A binder for this site on the rubrerythrin diiron-binding domain-containing protein has to satisfy mixed chemistry: helices that place hydrophobic side chains among charged ones, next to an N-terminus with exposed backbone groups. The binder here is a nanobody. All structures and effects on binding are computed, and none has been measured.

Target sequence: MNVLEFAINMENDGEKYYREQAELNRDNGLFVVCSMLADDEKNHAALLKSRYENRVFDLGEGSDVNRVGNVFSGLVDVGFYEKELLGQLDFYRLAANRERESVVLYSEMLEEAKVVREKEGSRDVLLFEFLIGQEEEHLRVLEELVKLLTHAEDWVENAEFGNREPY

Starting nanobody: EVQLVESGGGVVQPGRSLRLSCAASGFTSDYRYIHWVRQAPGKGLEWIGNIFDVGYTYYNPSLKSLVTISRDDSTNTLYLQMNSLRAEDTAIYYCARGRILLLEFVADYWGKGTLVTVSS

Modelled complex:
């Protein structure tokens, strides 16, 4: 069992996972966020495949967090918009757990790369450090989204229990 | 200590379904993955899939539509559900604790295995 083949499959499944969620949000700003996550997972699979085939690869630039921040600001400004967005909270919680598991996997691969050989380890160290950084950024984005949606859910619940009109 | 005990194997007819169990004990945070693996007669080991702490599963793409891995945390038992069994699914089925070594999953503890024979 090759760990790179496993990781490639994991990233491909992650791309499909986020791509499907993007389709559910094609009419709101979460389309952009979910599409960015899906595109990153696709790039990760391509990097891992290049390493698996011993081809040269370029790590490139990381995700553009400014685009995510703009989407989140827009969601806050209009209020959390509908039952449909609140109904997605479990998806984003599960997605955050997926990203945590990916960080664990790549951290274990990084530790192996540090021990094995200096030259091969240097390329693998850079690859796995990049992947860890990417997955940690994904986790931060998802945790912020969960926080925003949880706040909106609490606001709706308080209104239902006879609290005065929320802000 | 880690103990892994598979059960539920036996002789089944083609087209039937079968669920295997893996009873796990002594599991700690150092043992993050349990894998299902099989070995057909005269063949090498074939990885089926794994399950993570949060119940998240990953499968061999060639088997993904045929199998489901699940877990019952209250009994520390993992399951392998296999559907539409064929003669080529005849194998010894193992659950194994995995570690990473030289970019390979290496089982550092195996269960005894449970034999599945798909035959008329």
């Amino acid at each position: 069992m090759n760990v790179l083949e496993f990781a490639i499959n994991m990233e491909n499944d992650g791309e499909k996972y986020y791509r499907e969620q993007a389709e559910l949000n094609r009419d709101n700003g979460l389309f952009v966020v979910c599409s960015m996550l899906a595109d990153d997972e696709k790039n990760h699979a391509a990097l891992l495949k290049s390493r698996y085939e011993n081809r040269v690869f370029d790590l490139g630039e990381g995700s553009d967090v400014n685009r995510v921040g703009n989407v989140f600001s827009g969601l806050v400004d209009v209020g959390f918009y509908e039952k449909e967005l609140l109904g997605q909270l479990d998806f984003y919680r599960l997605a955050a757990n997926r990203e945590r598991e990916s960080v664990v996997l790549y951290s274990e691969m990084l530790e192996e790369a540090k021990v094995v050989r200096e030259k091969e380890g240097s390329r693998d160290v850079l690859l796995f450090e990049f992947l860890i950084g990417q997955e940690e950024e994904h986790l931060r984005v998802l945790e912020e989204l969960v926080k925003l949606l949880t706040h909106a859910e609490d606001w709706v619940e308080n209104a239902e229990f006879g609290n005065r009109e929320p802000y | 200590e880690v103990q892994l005990v598979e059960s539920g194997g036996g002789v089944v007819q083609p087209g039937r379904s079968l669920r295997l169990s893996c009873a796990a004990s002594g599991f700690t945070s150092d043992y993050r993955y349990i894998h299902w693996v099989r070995q057909a007669p005269g063949k090498g080991l074939e990885w089926i899939g794994n399950i993570f702490d949060v119940g998240y599963t990953y499968y061999n793409p060639s088997l993904k539509s045929l199998v489901t891995i699940s877990r019952d945390d209250s009994t520390n038992t993992l399951y392998l559900q296999m559907n539409s069994l064929r003669a080529e699914d005849t194998a010894i089925y193992y659950c194994a604790r995995g570690r990473i070594l030289l970019l390979e999953f290496v089982a550092d503890y195996w269960g005894k295995g449970t034999l599945v024979t798909v035959s008329s």

Numbering is sequential along each chain rather than by an antibody scheme. Each step makes substitutions in the working design, the best nanobody up to that point.

Step 1, Val54→Asn/Tyr58→Phe/Ile100→Arg, weakens predicted binding. In the starting design, CDR2 residue Val54 lies against target Asn97 and Glu101, Tyr58 against target Phe6 and Met10, and CDR3 residue Ile100 against target Val3. A charged arginine may suit that valine poorly, but the variant cannot be placed reliably, so the cause is uncertain.

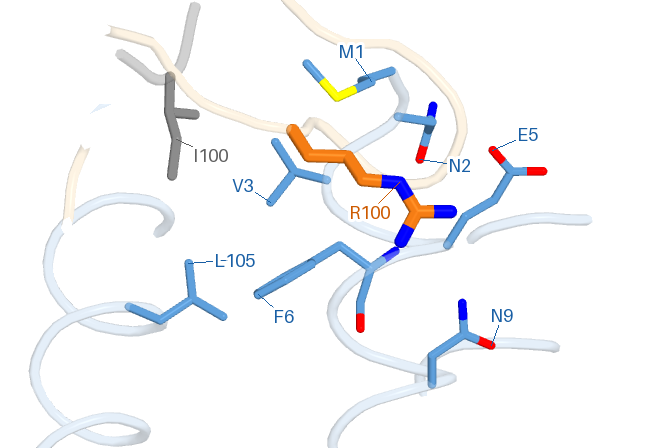
Ile100→Arg overlaid on the earlier pose, with the old side chain gray, the new one orange and target residues, including Val3 and Phe6, blue. These views use one predicted model apiece and draw its polar contacts as dashes; the text follows the consensus of the predictions, so the two can differ.

Step 2, Phe52→Leu/Glu104→Tyr, also comes out behind in the prediction. It removes a CDR2 ring that rests on target Phe6 and Glu101, and a CDR3 carboxylate that hydrogen-bonds to target Asn2. Either loss could matter, and no dependable model shows what replaces them.

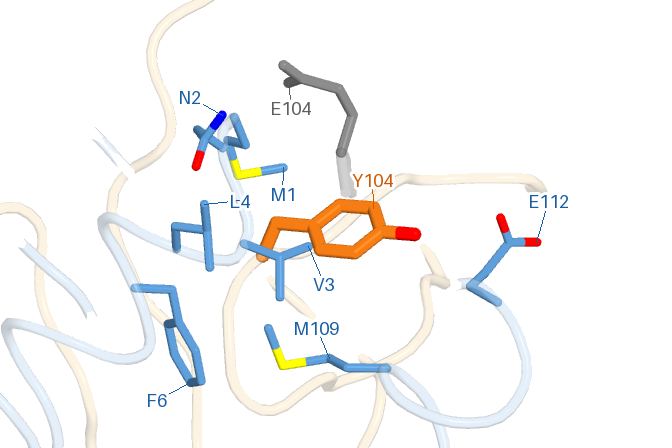
Glu104→Tyr overlaid on the earlier pose, near target Met1, Asn2 and Val3.

In step 3, Phe52→Trp/Val54→Ser makes predicted binding much stronger and becomes the working design. Trp52 keeps the contacts with target Phe6 and Glu101 and also reaches Leu105. Ser54 trades valine's packing for side-chain and backbone hydrogen bonds to target Glu101, and binder Asp53 adds a backbone bond to the same residue. A larger hydrophobic face and polar partners for the glutamate plausibly outweigh the losses, which include the contact of binder Tyr58 with target Met10.

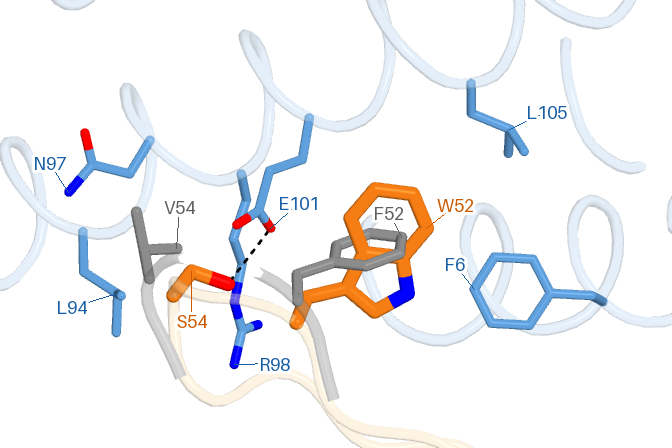
Phe52→Trp/Val54→Ser with target Phe6, Glu101 and Leu105.

Step 4, Tyr56→Leu/Tyr58→Leu/Phe105→Trp, gives a poorer predicted binder. In CDR2, Tyr56 had spanned target Phe6, Met10, Asp13 and Arg98, whereas Leu56 meets Glu101 and Val104 in a shifted pose. Leu58 keeps target Phe6 but loses Asn9. In CDR3, Trp105 still hydrogen-bonds to target Met1, but gives up phenylalanine's backbone-to-backbone pairing and its packing against Phe6 and Leu105.

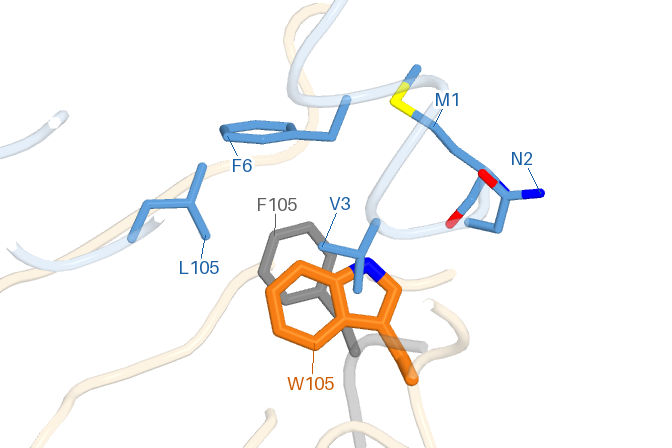
Phe105→Trp with target Met1, Val3, Phe6 and Leu105.

With Asn50→Trp/Asp53→Tyr/Tyr56→Phe in step 5, the modelled interaction gets much weaker. Binder Asn50 had only grazed target Phe6, Asp53 had bonded to Glu101 through its backbone, and Tyr56 had hydrogen-bonded to Asp13. Two added bulky rings may crowd CDR2, although no reliable pose is available to confirm this.

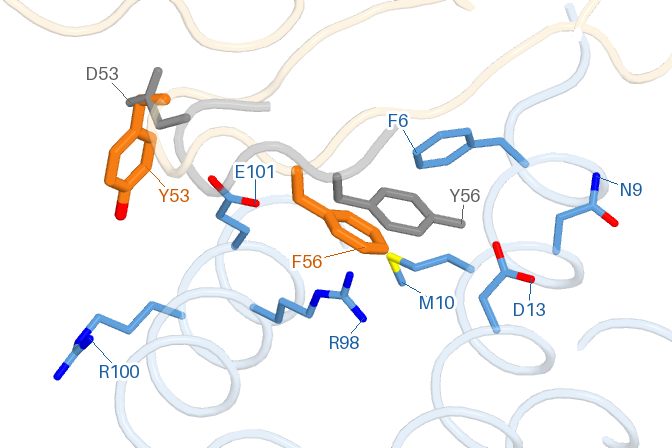
Asp53→Tyr/Tyr56→Phe with target Phe6, Asp13, Arg98 and Glu101.

Step 6, His35→Val/Tyr56→Val, is predicted to impair binding severely. Val56 sits against target Asn97, Arg98 and Glu101, leaving the Phe6, Met10 and Asp13 surface, and binder Trp52 also loses Phe6. Valine seems too short to stand in for the ring. CDR1 position 35 makes no consistent target contact in either form, but could act indirectly.

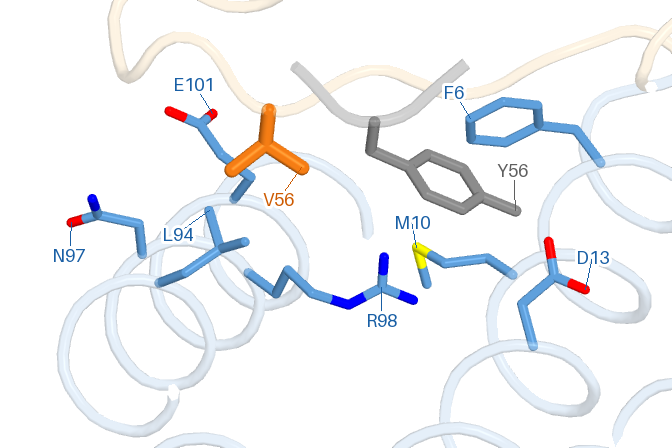
Tyr56→Val with target Phe6, Met10, Asp13 and Arg98.

Step 7, Arg32→His/Ser54→Lys, falls far behind in the prediction. CDR1 residue Arg32 had rested on target Val104, and Ser54 had hydrogen-bonded to target Glu101. Lysine complements that glutamate in charge but may be too long for serine's place. The variant has no trustworthy pose in which to check this.

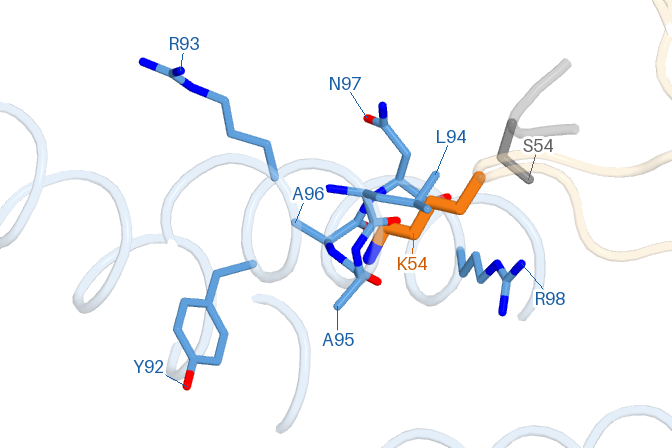
Ser54→Lys overlaid on the earlier pose, near target Leu94, Asn97 and Arg98.

After Trp52→Phe/Gly98→Leu/Glu104→Thr in step 8, predicted binding is weaker. Phe52 retains target Glu101 but loses Phe6 and Leu105. Thr104 only brushes the target's N-terminus, where glutamate had bonded to the backbone of Met1 and Asn2. Both smaller side chains appear to lack reach, while CDR3 position 98 has no stable target contact before or after.

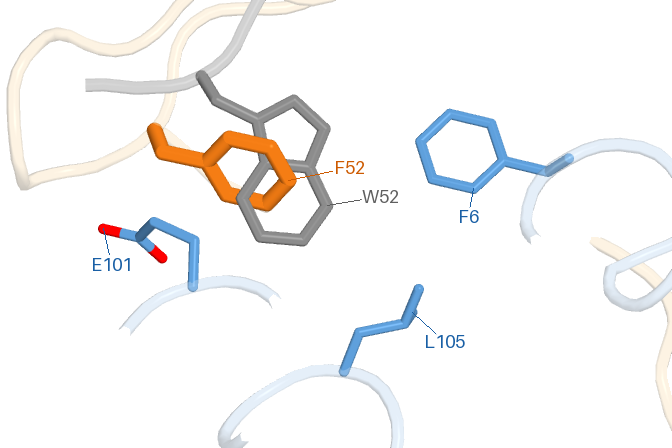
Trp52→Phe with target Phe6, Glu101 and Leu105.

Step 9, His35→Leu/Phe105→Ile, yields a much poorer predicted binder. Ile105 preserves the backbone pairing with target Met1 and the packing against Met1 and Val3, but no longer touches Phe6 or Leu105. Binder Arg32 gains a salt bridge to target Glu108, while Asp53 loses its bond to Glu101. The missing ring is a plausible cause, though an indirect effect of Leu35 cannot be excluded.

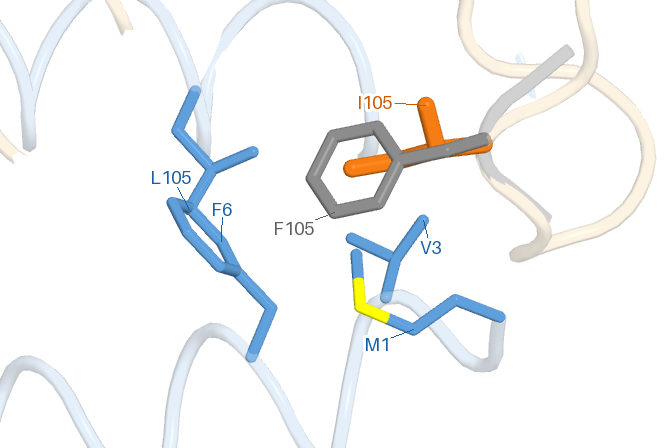
Phe105→Ile with target Met1, Val3, Phe6 and Leu105.

Step 10, Tyr56→Phe/Leu102→Gly, is predicted to improve binding and is carried forward. Without its hydroxyl, ring 56 loses the bond to target Asp13 and settles against Tyr17, Leu94 and Arg98. Binder Tyr58 picks up target Met10, and framework Trp47 picks up Phe6. In CDR3, Gly102 keeps the backbone bond to target Glu112, which needs no side chain. The heavy loss in step 5 therefore probably involved the substitutions that accompanied Phe56.

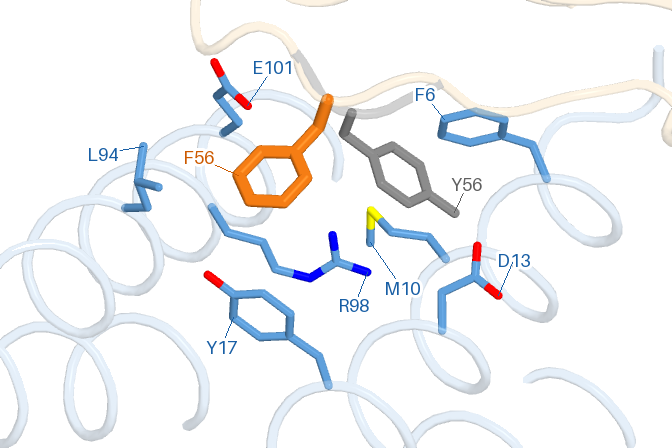
Tyr56→Phe with target Asp13, Tyr17, Leu94 and Arg98.

In step 11, Ile100→Leu/Gly102→Leu greatly weakens the modelled interaction. Leu100 keeps target Val3 but exchanges Glu108 for Phe6, and Leu102 adds packing against target Val3, Leu4 and Glu112. The pose moves, however, and binder Leu103 loses both its backbone pairing with Val3 and its contact with Leu4. The new packing seems to come at the cost of the loop's alignment.

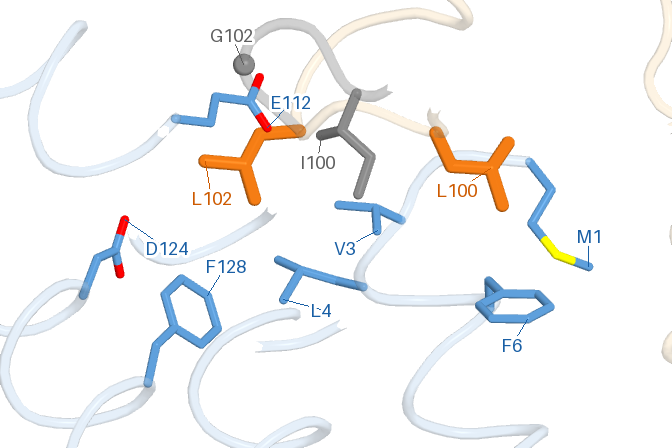
Ile100→Leu/Gly102→Leu with target Val3, Leu4, Phe6 and Glu112.

Step 12, Trp52→Val/Phe105→Trp, comes out behind in the prediction. Val52 touches only target Glu101, giving up Phe6 and Leu105. Trp105 still covers target Val3 and Phe6 but loses the backbone pairing with Met1, as in step 4. This suggests that an indole is too large for that position.

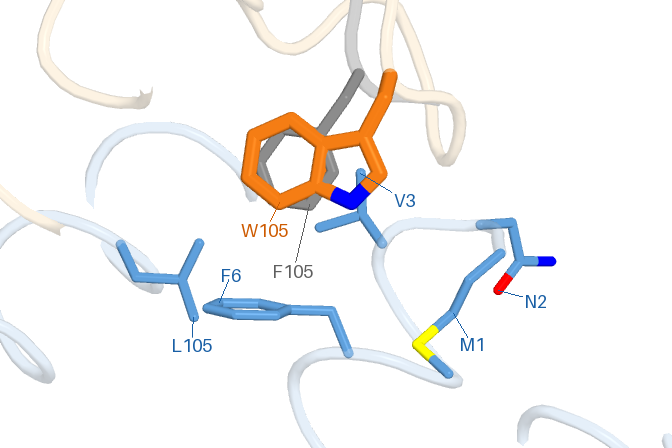
Phe105→Trp with target Met1, Asn2, Val3 and Phe6.

With Leu101→Met/Leu103→Ile/Phe105→Pro in step 13, predicted binding is far weaker. In CDR3, Leu101 had lightly touched target Glu112, while Leu103 and Phe105 had paired with the backbone of target Val3 and Met1. Proline lacks both an aromatic ring and an amide hydrogen, making it a likely contributor, but the complex cannot be modelled with confidence.

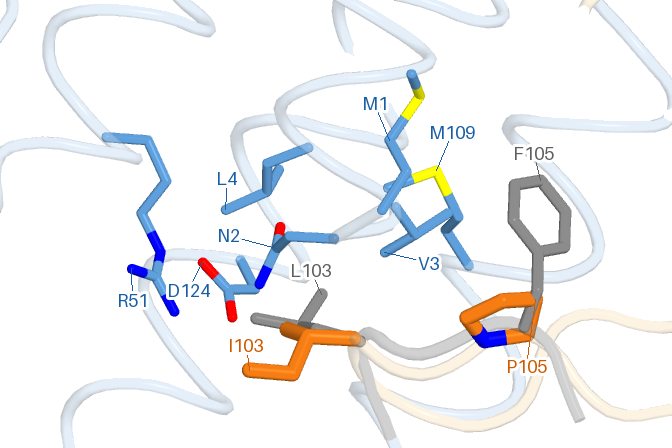
Leu103→Ile/Phe105→Pro with target Met1, Val3 and Leu4.

Step 14, Trp52→His/Leu103→Phe/Glu104→His, is predicted to impair binding sharply. Phe103 extends to target Met109, Asp124 and Phe128, and His104 stays against Asn2. The pose nevertheless shifts, taking His52 to target Val104 and Glu108. Binder Tyr33 loses its hydrogen bond to Glu108, and Ser54 its backbone bond to Glu101. Extra CDR3 packing apparently does not make up for disturbing the other loops.

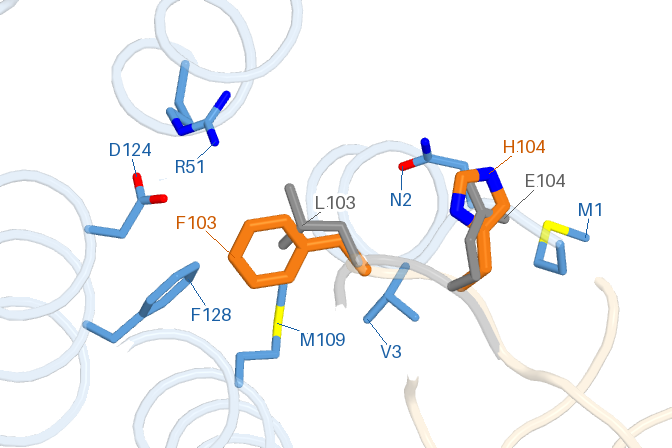
Leu103→Phe/Glu104→His with target Asn2, Met109, Asp124 and Phe128.

Step 15, Arg32→Val/Ile100→Val/Leu101→Ser, gives a better predicted binder, which becomes the working design. Val32 keeps target Val104 and adds Glu101, while Val100 keeps target Val3 and Glu108 and adds Met109. Ser101, like leucine, only skims target Glu112. Shorter side chains may let the loops sit closer to the helix, although no single substitution can be credited.

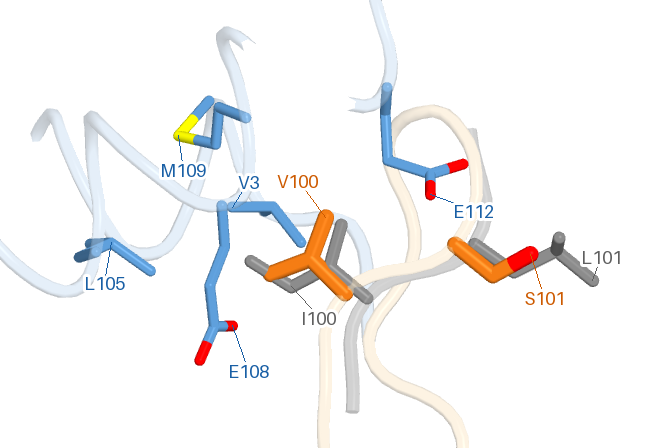
Ile100→Val/Leu101→Ser with target Val3, Glu108, Met109 and Glu112.

In step 16, Arg99→Lys/Gly102→Asn/Glu104→Tyr makes the modelled interaction weaker. CDR3 position 99 remains in marginal contact with target Glu108, and Asn102 retains the backbone bond to Glu112. Tyr104 lies against target Met1 and Asn2 but lacks glutamate's hydrogen bond to the Asn2 backbone. That loss, or the loss of glycine's flexibility, may explain the result.

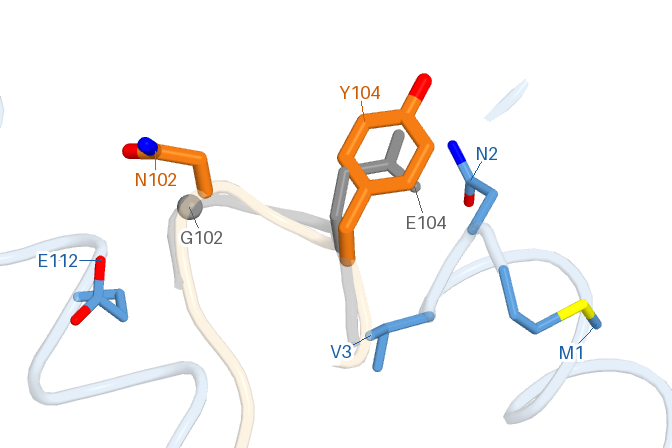
Gly102→Asn/Glu104→Tyr with target Met1, Asn2 and Glu112.

The best design overall comes from step 15 and combines the substitutions of steps 3, 10 and 15. Its interface is modelled with confidence, and its predicted binding is much stronger than that of the starting nanobody.

Final nanobody: EVQLVESGGGVVQPGRSLRLSCAASGFTSDYVYIHWVRQAPGKGLEWIGNIWDSGFTYYNPSLKSLVTISRDDSTNTLYLQMNSLRAEDTAIYYCARGRVSGLEFVADYWGKGTLVTVSS

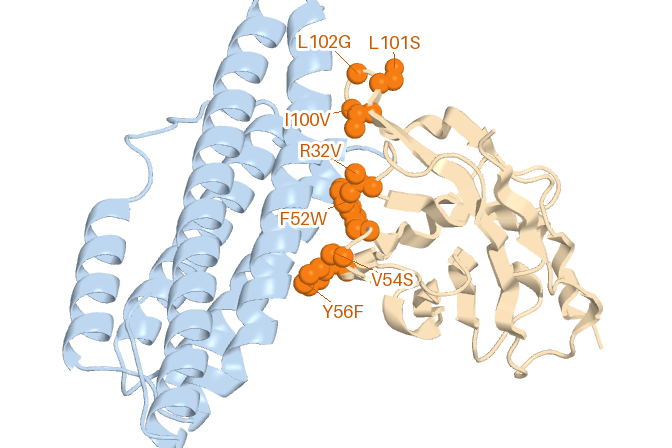
The whole final complex, with the target pale blue, the binder pale orange and side chains that differ from the start as orange spheres.

Because every step changes several residues, the preferences at single positions are inferences. In CDR2, the predictions favor tryptophan at 52 to span target Phe6 and Leu105, and a small hydrogen-bonding serine at 54 for Glu101. They also favor aromatic rings at 56, facing target Tyr17, Leu94 and Arg98, and at 58, facing Phe6 and Met10. In CDR1, the preferred design sets a compact Val32 against target Val104 and keeps the Tyr33 bond to Glu108.

In CDR3, the predictions favor Leu103 and Phe105 paired with the backbone of the target's N-terminus, glutamate at 104 beside target Asn2, and small residues at 100 to 102. They disfavor shrinking residue 52, placing an aliphatic side chain at 56, replacing Phe105 or His35, and adding bulk that gains packing at the expense of backbone hydrogen bonds.